Designing a nanobody against a Streptomyces peptidoglycan binding-like protein

The target is a peptidoglycan binding-like domain-containing protein from Streptomyces, and the sequence used may be just one domain of it. The site is a mainly helical surface with adjoining loops. The binder is a 125-residue nanobody, numbered sequentially along its chain rather than by an antibody scheme. Every structure and binding outcome here is computed, not measured.

Target sequence: MTYRSHLAAVLTTVALVGGTLATAGPAQAAPNVPNISKGSGNRAGVLCVQRGVNNWAQRTGQGRPLVEDKLFGSKTEAWVKKFQRASRLSVDGIVGKNTGNSILDNLTNDGTWRSACYGYIPSTRR

Starting nanobody: QVQLVESGGGSVQAGGSLRLSCAASGSLPRNYNIGWFRQAPGKEREGVAALNAFLGVEYYADSVKGRFTVSLDNAKNTVYLQMNSLKPEDTALYYCAADLRGRSLEAFLANPDYWGQGTQVTVSA

Here is the predicted structure of the unmutated complex.
């Protein structure tokens, strides 16, 4: 029995394990969902936008102005612009990642809605 | 963690109707995808109709639009496929499938997590 075989095994093991700590890559963006705007075929995403805007409107005393019909028409576009203005976003009527973040924030206290909508809304949320 | 049991398959003449059922049992979240696939002899399995249980959004293959309707009874955790105006090319083994991870319908249709055993539908001319 030798002390040297003990030391060599310990040093080898520590060096290999210590050198391979996997760091996660950069934080991944949320699902790669295309922007949502007038005429969008993303019916689930449109429903989620309409619900988020309605929740914001209700909380700010404006009732629930949108029919949650999964159709991104002119009324939905107009209210997305109102939402964007109130949220200090670019007022373009287009739900990109920044507007999508705010939509998801307005779904957070709405039961299952935020989690159900997450995969259908452009965002940088995780 | 979910079991899917299909029923309602059988033989019918062209122009007829059938209704398939798929009972889902086990631990189901509120947000899940469920739907129907089919495989005819010598062909690849294809998505037929599906829905997201929470959002109520639906998918239909072009070949079945206007003839097939997918629906969900939340109380029974049972999805149905109502098949009207059946054609011989609808002959296939029909499978129920599900996804419990809250993915999009598109992700579900590409690669479902859970499958039933299948039920045969045969449409004669």
């Amino acid at each position: 029995m030798t002390y040297r075989s003990h030391l060599a095994a310990v040093l080898t093991t520590v060096a290999l394990v210590g050198g391979t700590l996997a760091t996660a890559g950069p934080a991944q963006a949320a699902p790669n969902v295309p922007n949502i705007s007038k005429g969008s075929g993303n019916r689930a995403g449109v429903l989620c936008v309409q619900r988020g805007v309605n929740n914001w409107a209700q909380r700010t005393g404006q009732g629930r102005p949108l029919v949650e019909d999964k159709l991104f028409g002119s009324k939905t576009e107009a209210w997305v612009k109102k939402f964007q203005r109130a949220s200090r976003l670019s007022v373009d009527g287009i739900v990109g990642k920044n507007t999508g973040n705010s939509i998801l924030d307005n779904l957070t206290n709405d039961g299952t809605w935020r989690s159900a909508c997450y995969g259908y809304i452009p965002s940088t949320r995780r | 963690q979910v079991q899917l049991v299909e029923s309602g398959g059988g033989s019918v003449q062209a122009g007829g109707s059938l209704r398939l059922s798929c009972a889902a049992s086990g631990s189901l979240p509120r947000n899940y995808n469920i739907g129907w696939f089919r495989q005819a002899p010598g062909k690849e399995r294809e998505g037929v109709a599906a829905l997201n249980a929470f959002l109520g959004v639906e998918y239909y293959a072009d070949s079945v639009k206007g003839r097939f309707t997918v629906s969900l009874d939340n109380a029974k955790n049972t999805v149905y496929l109502q098949m009207n105006s059946l054609k011989p090319e609808d002959t296939a083994l029909y499978y129920c499938a599900a996804d419990l991870r809250g993915r999009s319908l598109e992700a579900f249709l590409a690669n479902p997590d859970y499958w039933g055993q299948g039920t045969q539908v045969t449409v004669s001319a």

At the start, the nanobody's CDR2 loop makes most of the contacts. Its Phe54 lies against target Thr112, Trp113 and Ala116, its Leu55 against target Leu47, Trp113, Ala116 and Tyr120, and its Val57 against target Arg43, Ala44 and Lys70. In CDR1, Asn31 rests on target Ala116. In CDR3, Ser104 touches target Tyr120, and Leu105 makes a backbone hydrogen bond to the same residue. Each variant adds mutations to the running best, initially this design, and is compared with it.

Variant 1. What happens with N31L in CDR1 and N52Y in CDR2? Prediction: the variant is a poorer predicted binder. Binder Asn31 touches target Ala116, while leucine reaches Ser115 as well. Binder Asn52 only grazes target Tyr120, while tyrosine settles against it. The larger side chains add contact, but the nanobody also moves, so they may be disturbing the overall fit. Neither mutation can be blamed individually, and both are dropped.

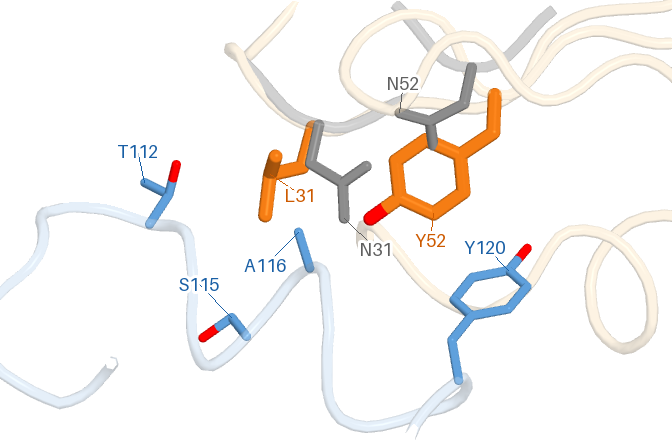
N31L and N52Y near target Thr112, Ser115, Ala116 and Tyr120, with old side chains in gray, new ones in orange and target residues in blue. These views use one predicted model apiece and draw its polar contacts as dashes; the description keeps to bonds found in a majority of the models.

Variant 2. How does N52Y fare when paired with L55F, also in CDR2? Prediction: it is predicted to bind far worse. No reliable pose emerges, so the new contacts cannot be read. The original binder Leu55 sits among target Leu47, Trp113, Ala116 and Tyr120, and a rigid phenyl ring may be too large there, especially with another new ring nearby. The starting design remains the running best.

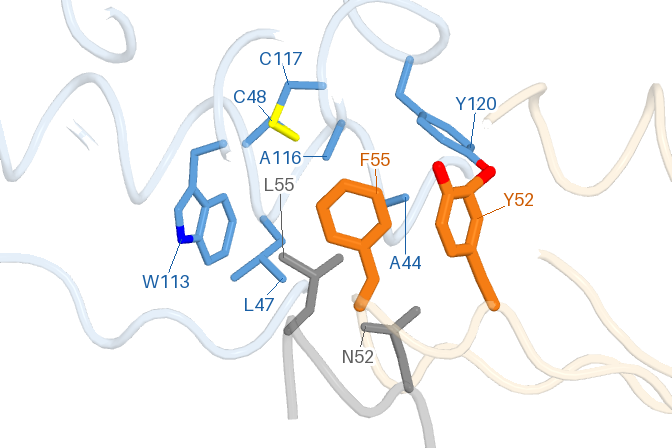
L55F and N52Y with target residues including Leu47, Trp113, Ala116 and Tyr120.

Variant 3. What does N31S do on its own? Prediction: predicted affinity is about unchanged. Serine touches target Ala116 just as asparagine does, although the pose adjusts. This contact apparently does not need the amide, and either small polar side chain can supply it. The mutation is not kept.

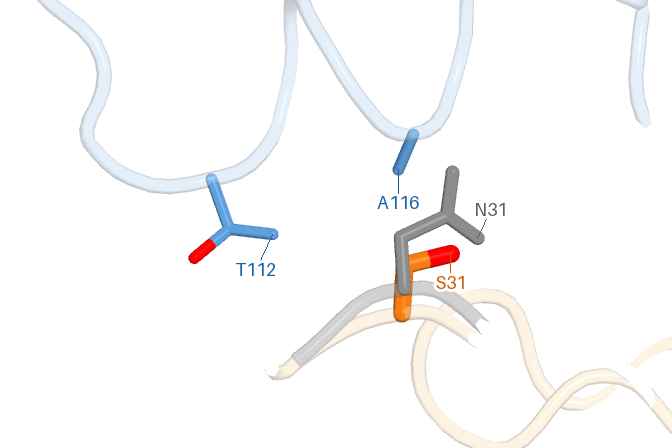
N31S near target Thr112 and Ala116, with the old binder laid onto the new pose.

Variant 4. What follows from G56E, between Leu55 and Val57 in CDR2? Prediction: predicted affinity increases. The glycine has no consistent contact with the target, whereas glutamate brushes target Lys70 in a shifted pose. No salt bridge appears, but a negative charge plausibly suits a surface bearing Lys70 and Arg43. Replacing glycine may also make the loop less flexible. G56E is carried forward in the new running best.

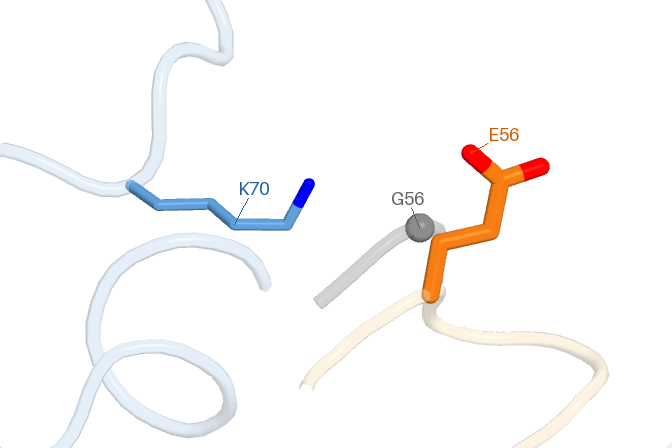
G56E beside target Lys70.

Variant 5. How does the design respond to R30S in CDR1? Prediction: it is predicted to bind about as well as the running best. Binder Arg30 makes only glancing contact with target Thr112, and serine forms a hydrogen bond to it as the nanobody repositions. An exposed hydrogen bond often just replaces one to water, which could explain the lack of gain. Arg30 stays.

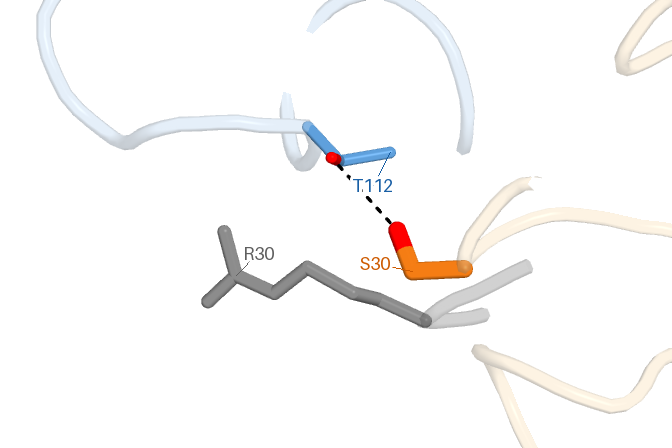
R30S beside target Thr112.

Variant 6. What is the effect of A53T in CDR2? Prediction: there is essentially no change in predicted affinity. The pose moves, but neither alanine nor threonine holds a contact with the target. Although this position is next to binder Phe54, its extra methyl and hydroxyl seem to find no partner. The running best keeps Ala53.

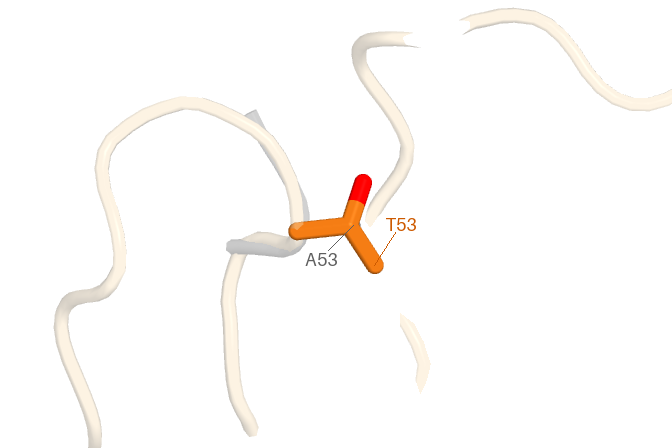
A53T, with no target residue close enough to be drawn.

Variant 7. What happens when N31S is combined with Y59H in CDR2? Prediction: the pair is predicted to bind worse. Binder Ser31 retains the contact with target Ala116, and position 59 has no lasting target contact as tyrosine or histidine. The nanobody shifts, and its Ser104 loses a contact that the running best makes with target Gly119. Since N31S alone is neutral in variant 3, suspicion falls on histidine, but that comparison lacks Glu56. Both mutations are set aside.

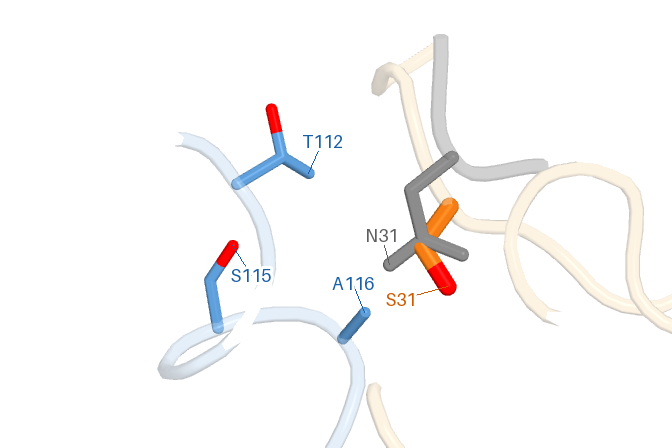
N31S near target Thr112, Ser115 and Ala116.

Variant 8. What about R30S together with A107R in CDR3? Prediction: this variant is a better predicted binder. Binder Ser30 merely skims target Thr112, as arginine does, and neither Ala107 nor Arg107 engages the target steadily. R30S alone is neutral on the same background in variant 5, which points to A107R or the combination, although the contacts do not explain the gain. The pose changes and binder Ser104 again leaves target Gly119, so that contact appears dispensable. Both mutations enter the running best.

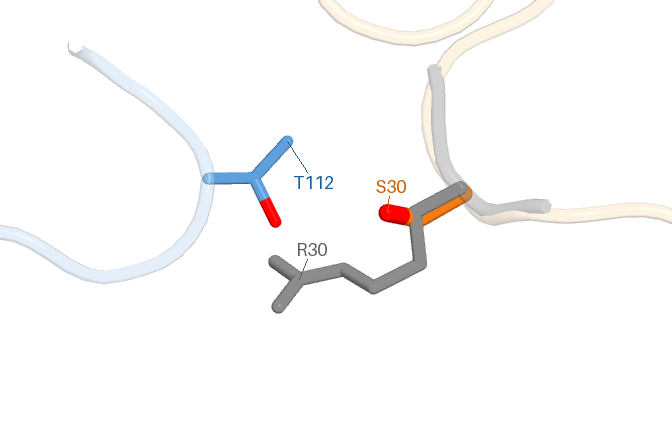
R30S next to target Thr112.

Variant 9. How do the neighboring CDR2 mutations F54Y and L55M fare? Prediction: predicted affinity decreases sharply. The complex has no dependable pose. In the running best, binder Phe54 and Leu55 together cover target Trp113 and Ala116 and the residues around them. Tyrosine adds a hydroxyl that may be hard to accommodate on this largely nonpolar patch, and methionine trades a branched shape for a longer, more flexible one. Either could be responsible, and neither is kept.

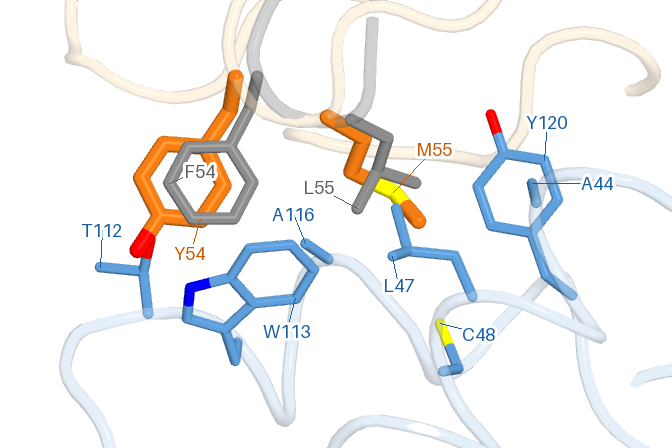
F54Y and L55M with target residues including Leu47, Thr112, Trp113, Ala116 and Tyr120.

Variant 10. What comes of S30R, which restores the CDR1 arginine, along with Y59L? Prediction: the variant is predicted to bind better. Where Ser30 hardly reaches target Thr112, Arg30 now lies against it, hydrogen bonds to it and forms a salt bridge with target Asp110. Position 59 still has no steady contact, but in the new pose binder Glu58 gains a salt bridge with target Arg43. Arg30 lacks its salt bridge in earlier designs, so Leu59 or Arg107 may help indirectly by favoring this pose. The credit cannot be divided, and both mutations are carried forward.

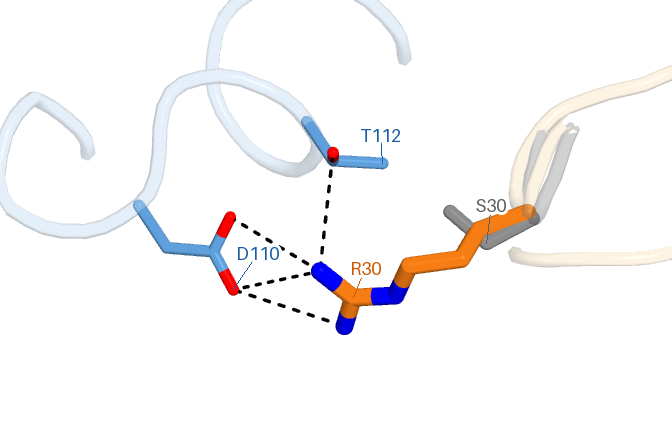
S30R with target Asp110 and Thr112, the old binder laid onto the new pose.

Variant 11. What if L59Y is paired with A110R in the nanobody's CDR3? Prediction: predicted affinity decreases. Neither position has a stable target contact before or after. The nanobody moves, however, and the salt bridge from its Glu58 to target Arg43 disappears. This fits the idea that Leu59 helps position its neighbor, though A110R could also be the cause. The running best is unchanged.

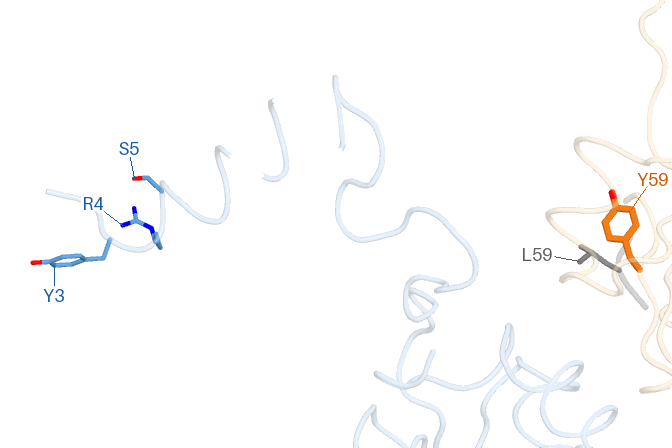
L59Y with target Tyr3, Arg4 and Ser5.

Variant 12. What does R30L do by itself? Prediction: the result is a poorer predicted binder. Leucine can supply neither the salt bridge to target Asp110 nor the side-chain hydrogen bond to Thr112, and it only grazes Thr112 in the altered pose. This single mutation suggests that arginine's reach and charge matter now that it engages Asp110, even though serine replaces it without cost in variant 5. Arg30 is retained.

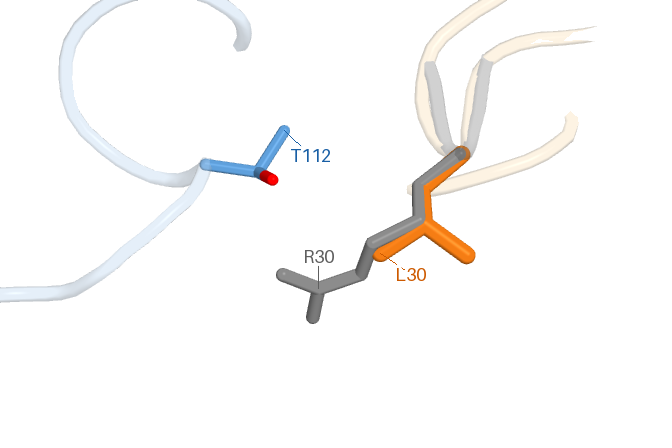
R30L near target Thr112, with the old binder laid onto the new pose.

Variant 13. How does the design fare with E58L in CDR2 and L105Q in CDR3? Prediction: it is predicted to bind much worse. Binder Leu58 loses the salt bridge to target Arg43 and finds no replacement as the pose changes. Binder Gln105 keeps the hydrogen bond to target Tyr120, which uses the backbone. The lost charge pair is the most visible explanation, but making position 105 polar may also unsettle CDR3. Both mutations are dropped.

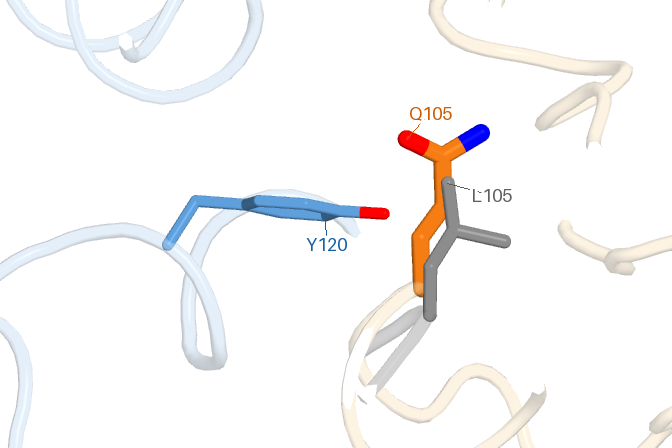
L105Q beside target Tyr120.

Variant 14. What follows from N31L with G102V in CDR3? Prediction: there is a large decrease in predicted affinity. Binder Gly102 lightly touches target Ala116, whereas valine presses against both Ser115 and Ala116. Binder position 31, now leucine, loses its contact with Ala116. The nanobody is displaced, and its Arg30 gives up both the salt bridge to target Asp110 and its close fit against Thr112. Added bulk near Ala116 may be pushing CDR1 away, though the two mutations cannot be separated. Neither is adopted.

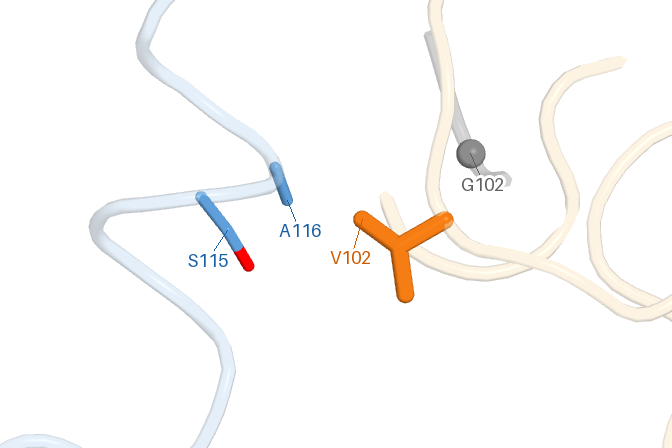
G102V with target Ser115 and Ala116.

Variant 15. What is the effect of V57H in CDR2? Prediction: this variant is a far poorer predicted binder. Valine nestles against target Arg43, Ala44 and Lys70, while histidine keeps Ala44 but exchanges the others for Tyr120. In the rearranged pose, binder Glu56 gains a backbone hydrogen bond to target Lys70, and binder Glu58 loses its salt bridge to Arg43. The larger, polar ring probably fits poorly where a compact hydrophobic group can lie along the arginine and lysine side chains. Val57 stays.

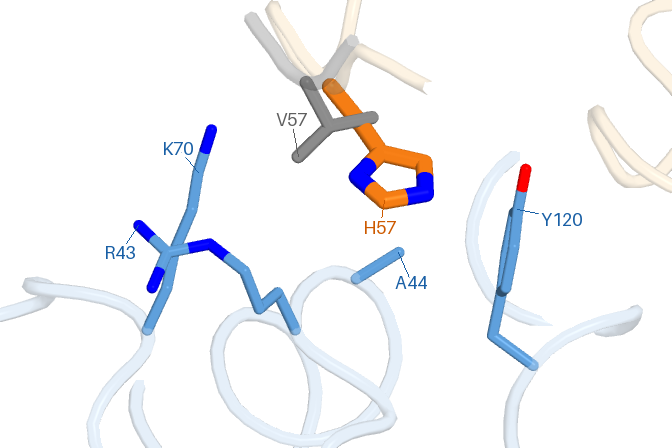
V57H among target Arg43, Ala44, Lys70 and Tyr120.

The best design overall is variant 10, which differs from the start by G56E, Y59L and A107R. It is predicted to bind far better than the starting nanobody, and its interface is modelled with confidence.

Final nanobody: QVQLVESGGGSVQAGGSLRLSCAASGSLPRNYNIGWFRQAPGKEREGVAALNAFLEVELYADSVKGRFTVSLDNAKNTVYLQMNSLKPEDTALYYCAADLRGRSLERFLANPDYWGQGTQVTVSA

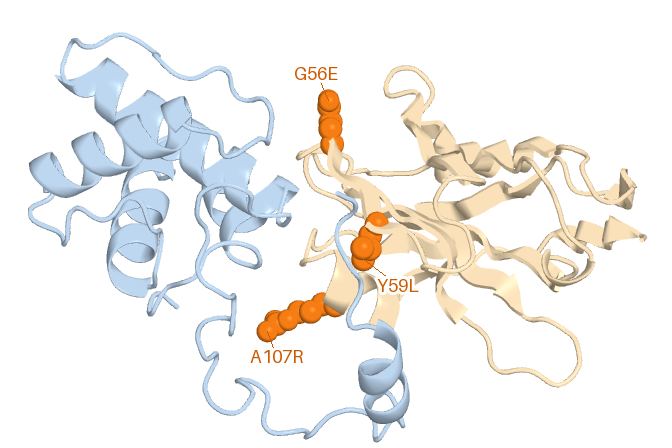
The whole final complex, with the target in pale blue, the binder in pale orange and the side chains that differ from the start as orange spheres.

For this target, the predictions favor a closely fitted hydrophobic center. Binder Phe54 and Leu55 cover the patch around target Leu47, Trp113, Ala116 and Tyr120, and a compact Val57 fits against target Arg43, Ala44 and Lys70. Complementary charges flank this center: binder Arg30 meets target Asp110 and Thr112, Glu58 pairs with target Arg43, and an acidic residue is favored at binder position 56, near target Lys70. A small polar residue at binder position 31 suits target Ala116. In CDR3, Ser104 and the backbone of Leu105 hold target Tyr120, and Leu109 rests against target Leu7. Binder Leu59 and Arg107 accompany predicted gains without steady contacts of their own.

The predictions disfavor histidine at binder position 57 and leucine in place of the engaged Arg30. They also argue against reshaping the Phe54 and Leu55 pair, adding bulk at positions 31, 52 and 102, or removing the charge at 58, although that evidence comes from paired mutations. Extra local contact is a poor trade in these models when it costs either flanking salt bridge.